Reading a Nanobody Interface with Sigma-70 Region 2

The starting design is a 115-residue nanobody that sits against a helical surface of sigma-70 region 2 from Actinomycetes, touching it with all three CDR loops and part of its framework. All structures and binding effects described here are computed, and none has been measured.

Target sequence: MGDLDEAASVFTGVRPRLFGIAYRMLGSASEADGLLQDVWLRWQATDRSVVDNPGAFLATTTTRLAIDELRSARARRETYVGPWLRSRSTPARTRSWVPSAGRRWNSRS

Starting nanobody: QVQLVESGGALVQPGGSLRLSCAASGFTLRDYIVRWYRQAPGKEREWVAGMDSRSGATSYEDSVKGRFTISRDDARNTVYLQMNSLKPEDTAVYYCNVLGRGRYWGQGTQVTVSS

The two are predicted to dock like this:
Amino acid sequence: MGDLDEAASVFTGVRPRLFGIAYRMLGSASEADGLLQDVWLRWQATDRSVVDNPGAFLATTTTRLAIDELRSARARRETYVGPWLRSRSTPARTRSWVPSAGRRWNSRS
Amino acid sequence: QVQLVESGGALVQPGGSLRLSCAASGFTLRDYIVRWYRQAPGKEREWVAGMDSRSGATSYEDSVKGRFTISRDDARNTVYLQMNSLKPEDTAVYYCNVLGRGRYWGQGTQVTVSS
Repeated sequence: MGDLDEAASVFTGVRPRLFGIAYRMLGSASEADGLLQDVWLRWQATDRSVVDNPGAFLATTTTRLAIDELRSARARRETYVGPWLRSRSTPARTRSWVPSAGRRWNSRS
Repeated sequence: QVQLVESGGALVQPGGSLRLSCAASGFTLRDYIVRWYRQAPGKEREWVAGMDSRSGATSYEDSVKGRFTISRDDARNTVYLQMNSLKPEDTAVYYCNVLGRGRYWGQGTQVTVSS
């Protein structure tokens, strides 16, 4: 009981590190925030009992999903557009989003 | 050509409901994480909800949890956002995108909640 609460706690504890990875790869705070929510969705689905180093696992997952974002058919076949077309504003560092609300499929409500 | 088109936005009264659609063409949604964002005038675009189509996992921004539900219809290659108990602060242009194609934003669909 509380598997998702513990998962959220672990995720929140490494979130600044993950944000740094995503921001360096994507060049946009808004895109990095979105990617971190994708990482959270994947972390919810992970058999965490076999993850020895959650920080390393999450850092690897963040890098992999960022690569996937950059590999899109549009991004890979067309010129890289650059950050000036993705984000219009200087966003806050990280949003106050917290993963505690996103249980596995709480949308069943 | 690869495209995501949002639709379903309207003017509704507080407490009302709307269902937004995000229809994909040129690729199959079931292989992607799908996300809904919204942007109110003068504000930054903010994440609202997401769905990992492979695992079925979903997540919601705190202010919409319990009121909004994301779902998918694979046969129509479409993702929905069911919005219930709408409030004036939900007024915004709503956008969908997917991981890996989230660098382009469509025109979105306008939701206005007003008396």

Residues are numbered sequentially along each chain, with no antibody numbering scheme. In the nanobody's CDR1, Arg35 forms salt bridges with the target's Asp38 and Glu69, and Ile33 rests against the target's Asp38 and Arg42. In CDR3, Leu99 lies on the target's Asp38 and Leu65, the backbone of Gly100 hydrogen-bonds to its Glu69 and Ser72, and Arg103 pairs with its Glu31. Framework Trp47 covers the target's Gln37. Each candidate carries nanobody mutations and is compared with the working design, the best one so far.

If you tried R35I+S59T, what would you anticipate for binding? A large predicted decline. No reliable pose emerges, so the new contacts are unknown. Ser59 in CDR2 only grazes the target's Trp40 and Leu41, whereas Arg35 pairs with two acidic side chains, which isoleucine cannot do. The lost charge is the likelier cause, though the two mutations are not separated.

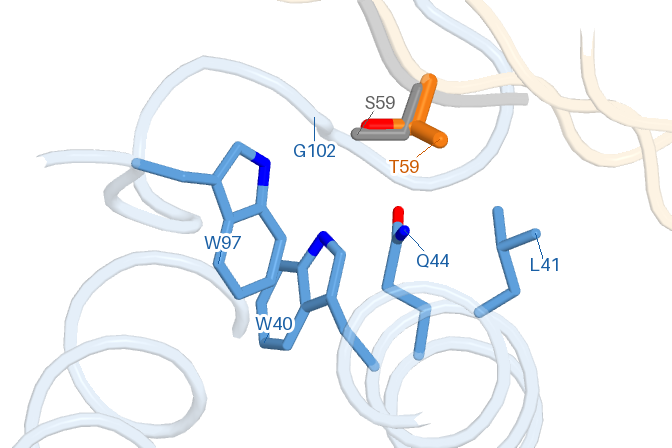
S59T, with the candidate laid onto the earlier pose near the target's Trp40, Leu41 and Gln44; in the close-ups, old side chains are gray, new ones orange and target residues blue. In every panel, a dashed line is a polar contact in that particular model; the text counts only contacts that most of the models share.

What is the verdict on L99F? Strongly detrimental, by prediction. Leu99 fits against the target's Asp38 and Leu65, and with phenylalanine the complex has no dependable pose. Both side chains are hydrophobic, so the trouble may be the shape of a broad, rigid ring.

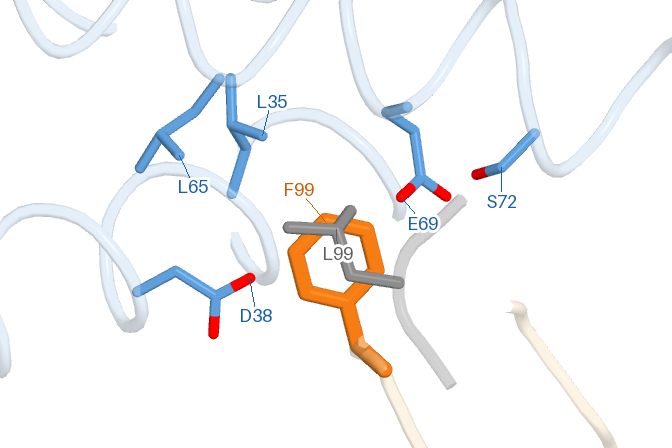
L99F among the target's Leu35, Asp38, Leu65, Glu69 and Ser72.

Is I33A bad news for binding? Yes, predicted binding suffers badly. Alanine leaves a single methyl group where Ile33 meets the target's Asp38 and Arg42, and no convincing pose results. Charged residues have carbon stems that can pack, and alanine is probably too short to reach them.

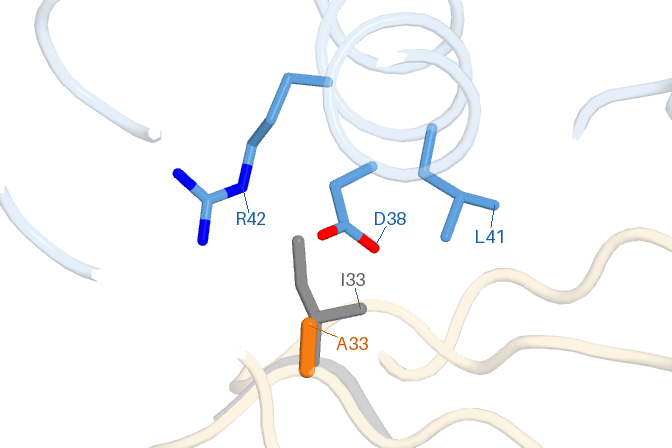
I33A, laid onto the earlier pose beside the target's Asp38, Leu41 and Arg42.

Would the R54S+A57I candidate outcompete the working design? No, it is predicted to lose. In CDR2, Arg54 sits close to the target's Arg42, and Ala57 brushes the target's Leu41. Removing a repulsive charge and adding a hydrophobic side chain both sound helpful, yet the pose becomes uncertain and the old contacts do not explain why. The starting design stays in place.

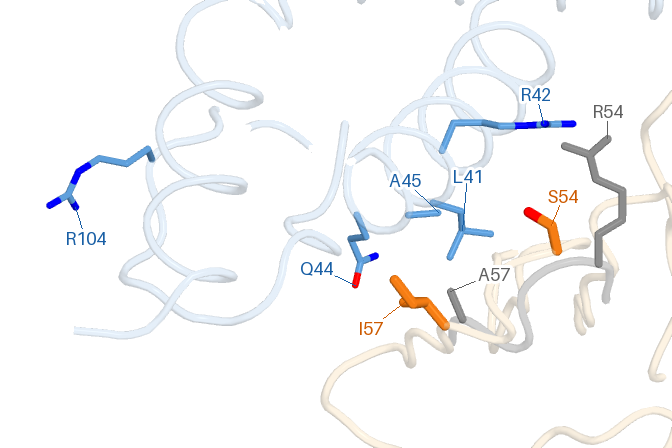
R54S+A57I near the target's Leu41, Arg42, Gln44 and Ala45.

Does T58S+R101Y make the nanobody a less effective binder? No, it is predicted to be more effective. Thr58 in CDR2 makes only glancing contacts, while Ser58 forms a backbone hydrogen bond with the target's Gln44. Arg101 in CDR3 hardly reaches the target's Glu69 and Ser72, while Tyr101 lies against its Arg76 and Tyr80, both good partners for an aromatic ring. The pose shifts, bringing the nanobody's Val2 and Tyr104 onto that same Tyr80, though Leu99 leaves the target's Asp38. Either mutation could be responsible, and both enter the working design.

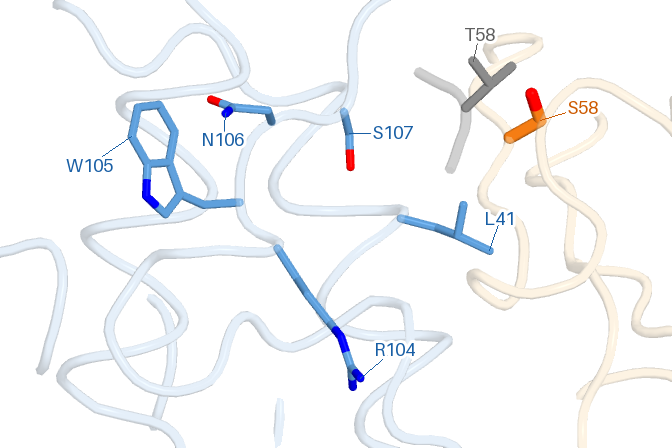
T58S with the target's Leu41 and its stretch from Arg104 to Ser107.

What would you expect from S58T+Y101K? A steep drop in predicted binding. The restored Thr58 loses the hydrogen bond to the target's Gln44, and Lys101 finds no stable partner. As the pose moves, the nanobody's Val2 leaves the target's Tyr80 and its Gly102 loses a backbone hydrogen bond to the target's Glu69. Lysine may be ill suited to a spot beside the target's positive Arg76, but both positions change together again, so neither can be singled out.

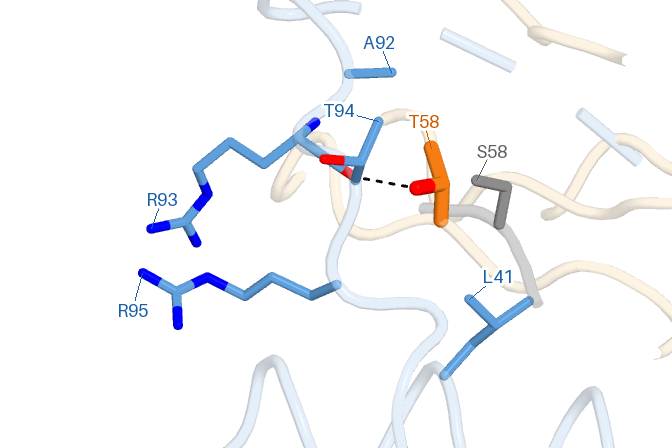
S58T with the target's Leu41 and its stretch from Ala92 to Arg95.

How should we judge I33L? Detrimental in the prediction. Leu33 keeps isoleucine's contacts with the target's Asp38 and Arg42 and adds Leu41. However, the nanobody shifts, and despite some new contacts elsewhere, its Val2 and Tyr101 both come away from the target's Tyr80. Together with the alanine result, this suggests that position 33 needs isoleucine's shape as well as its bulk.

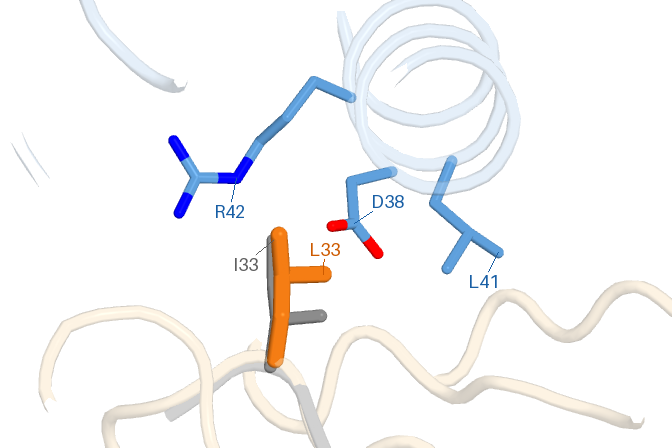
I33L, with the old nanobody laid onto the new pose beside the target's Asp38, Leu41 and Arg42.

Does Y32R spell trouble for binding? No, it is good news: predicted binding rises. Tyr32 in CDR1 rests on the target's Arg76, while Arg32 has no lasting target contact. In the shifted pose the nanobody's Asp62 meets the target's Gly102, but its contacts with the target's Tyr80 and Leu85 disappear. These changes do not explain the gain. Arg32 joins the working design.

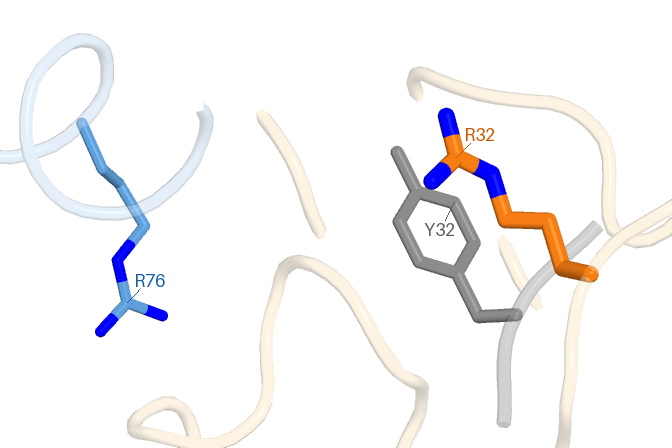
Y32R near the target's Arg76.

Would M51F+A57V beat the working design for the target? Yes, the prediction says it would. Position 51 in CDR2 only skims the target's Leu41, as either methionine or phenylalanine. Val57 turns alanine's light touch into real packing against the target's Gln44 and Ala45. The pose adjusts, giving the nanobody's Arg35 a salt bridge to the target's Glu69 and removing the Asp62 contact. Valine plausibly fills a small gap, but it is not tested alone, and the similar isoleucine was part of a losing pair. Both mutations are carried forward.

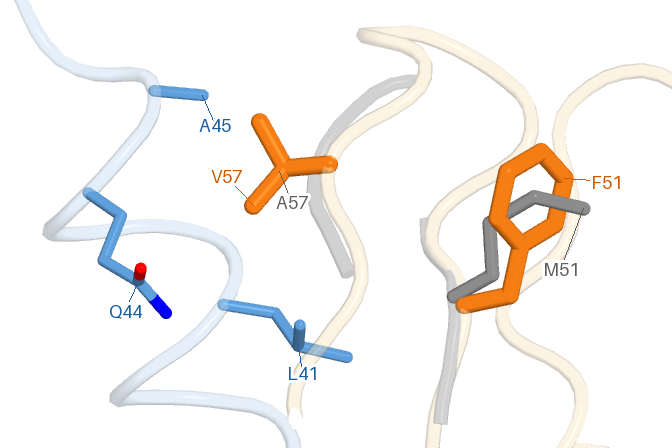
M51F+A57V beside the target's Leu41, Gln44 and Ala45.

Does G50L+G102S leave the nanobody less effective at binding? Yes, far less, as modelled. Gly50 in CDR2 lies just within reach of the target's Leu41, and Gly102 in CDR3 hydrogen-bonds through its backbone to the target's Glu69. The candidate has no trustworthy pose. Glycine permits close approaches and unusual backbone bends, so a side chain at either site could interfere.

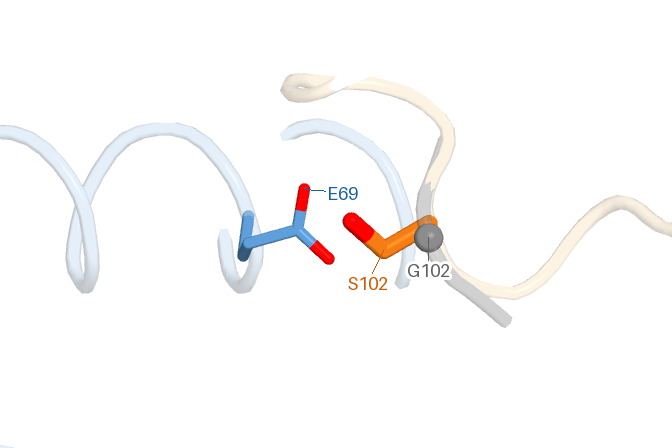
G102S, laid onto the earlier pose next to the target's Glu69.

Suppose you made D52I: what outcome would you anticipate? A large decline in computed binding. Asp52 in CDR2 forms a salt bridge with the target's Arg42. Ile52 packs against that arginine and the target's Leu41, but the charge pair is gone, and the shifted pose pulls the nanobody's Val57 off the target's Gln44. Hydrophobic contact seems a poor substitute for the negative charge.

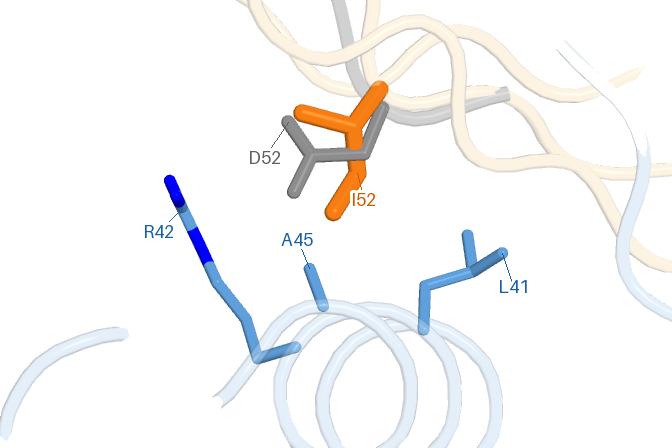
D52I, with the old nanobody laid onto the new pose near the target's Leu41, Arg42 and Ala45.

And the verdict on I33L+G50D? Predicted to be very detrimental, with no clear pose to inspect. Leucine at 33 was already unfavorable in an earlier design. Aspartate at 50 adds bulk and charge beside the target's hydrophobic Leu41, which may compound the problem.

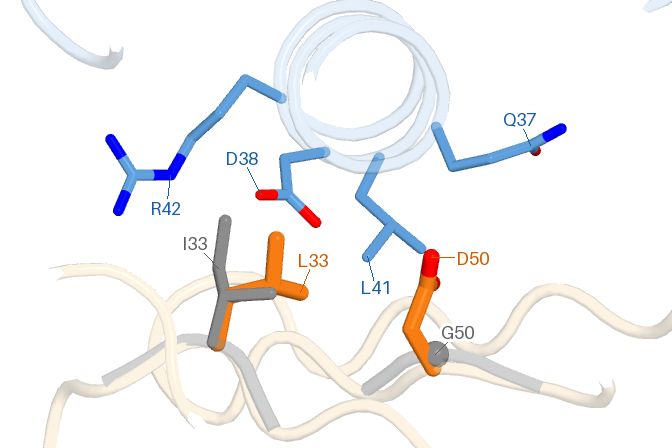
I33L+G50D, laid onto the earlier pose by the target's Gln37, Asp38, Leu41 and Arg42.

Is G100A bad news for the interaction? Yes, modelled binding suffers. Ala100 keeps the backbone hydrogen bond to the target's Glu69 but loses the one to Ser72. The pose shifts, and the nanobody's Arg35 and Leu99 both lose their hold on that glutamate. One added methyl group appears enough to unseat this part of CDR3.

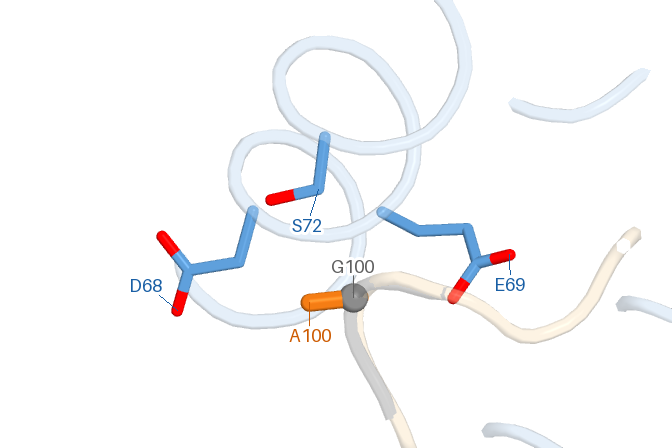
G100A, with the old nanobody laid onto the new pose beside the target's Asp68, Glu69 and Ser72.

Would G50L alone outcompete the working design? No, it is expected to lose by a wide margin. Again the pose is unresolved, so this mutation is sufficient for a large decline without G102S. Since candidates with leucine and aspartate both fare badly, the space near the target's Leu41 probably has no room for side chains of that size, whatever their polarity.

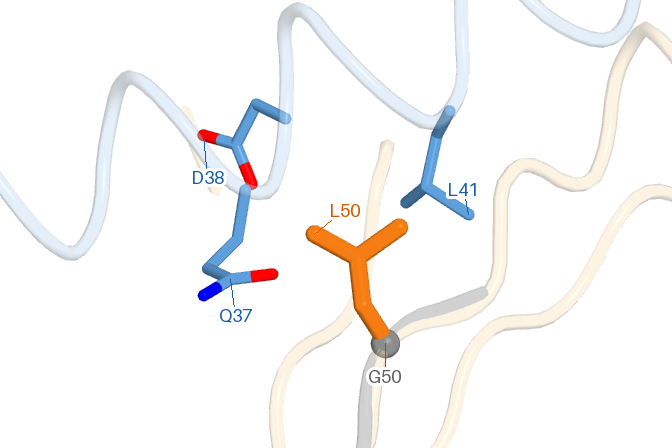
G50L, laid onto the earlier pose near the target's Gln37, Asp38 and Leu41.

Does R35Y+R54W render the nanobody less effective? Yes, the predicted loss is large, and no credible pose remains. Tyrosine cannot reproduce Arg35's salt bridges to the target's Asp38 and Glu69. Tryptophan replaces Arg54, which here packs against the target's Arg42 despite their like charges. Every candidate that replaces either arginine does worse, though always with a second mutation present.

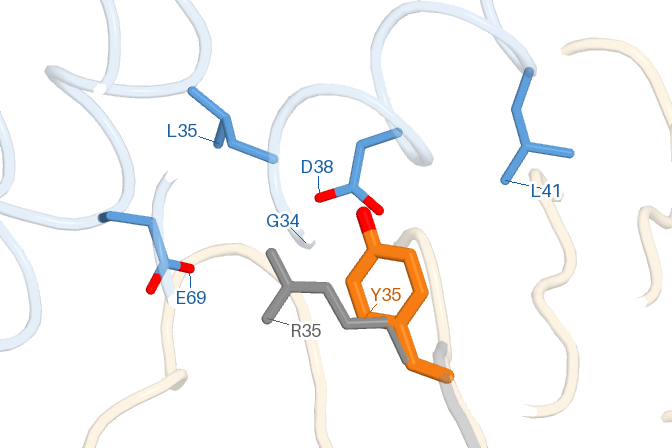
R35Y, laid onto the earlier pose among the target's Gly34, Leu35, Asp38, Leu41 and Glu69.

What would you anticipate from D52F+L99M? A sharp predicted decline. Phe52 lies against the target's Arg42 and Ala45 in place of the salt bridge. Met99 touches the target's Asp38 and Leu65, whereas Leu99 in the working design rests on its Glu69. The altered pose adds contacts for the nanobody's Ile33 and Tyr101, to no avail. Losing Asp52 could account for the result, as with D52I, leaving methionine's share unknown.

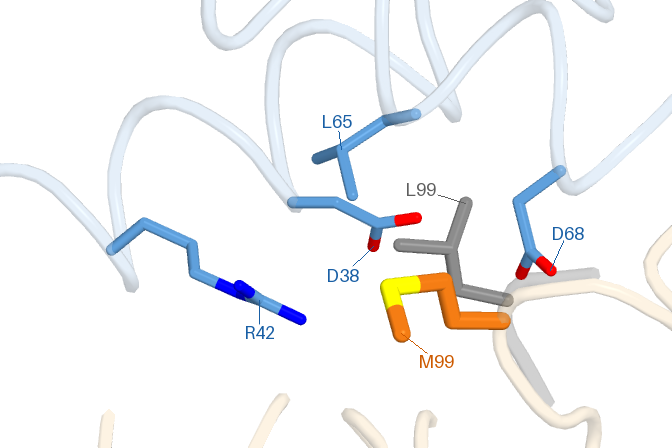
L99M, with the old nanobody laid onto the new pose near the target's Asp38, Arg42, Leu65 and Asp68.

Where does the verdict fall on D52N+S58F? Heavily detrimental, according to the computation, which finds no secure pose. Asparagine keeps aspartate's shape but lacks its charge for pairing with the target's Arg42. That fits the other results at position 52. Phenylalanine may also crowd the target's Leu41 and Gln44, which Ser58 now touches only lightly.

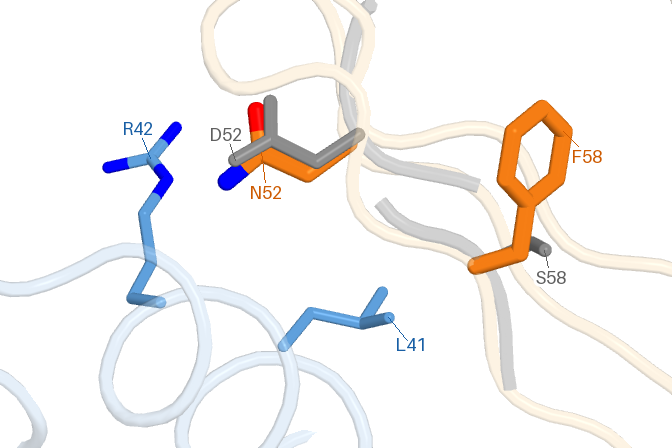
D52N+S58F, laid onto the earlier pose beside the target's Leu41 and Arg42.

The best design overall is therefore Y32R+M51F+A57V+T58S+R101Y. It is predicted to bind far better than the start, with moderate confidence in the modelled interface.

Final nanobody: QVQLVESGGALVQPGGSLRLSCAASGFTLRDRIVRWYRQAPGKEREWVAGFDSRSGVSSYEDSVKGRFTISRDDARNTVYLQMNSLKPEDTAVYYCNVLGYGRYWGQGTQVTVSS

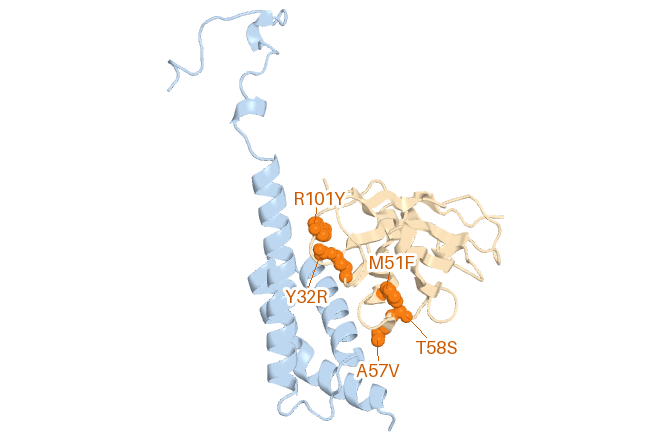
The final complex, with the target in pale blue, the nanobody in pale orange and the side chains that differ from the start as orange spheres.

For this target, the predictions favor matched charges: the nanobody's Arg35 between the target's Asp38 and Glu69, its Asp52 against the target's Arg42, and its untested Arg103 by the target's Glu31. Around these they favor closely fitted packing, with Ile33 on the target's Asp38 and Arg42, Leu99 on its Glu69, and the unchanged Trp47 on its Gln37. Val57 against the target's Gln44 and Ala45 and aromatic Tyr101 against its Arg76 also appear suitable, though each arrives with a partner mutation. Arg32 is favored without an evident contact.

The predictions also favor glycine at nanobody position 50, where space seems tight, and at 100, where the backbone bonds to the target. Gly102 bonds similarly, though its importance is not isolated. They argue against neutralizing positions 35 or 52, shrinking or reshaping Ile33, placing an aromatic ring at 99, and assuming that a like-charge neighbor such as Arg54 is better removed.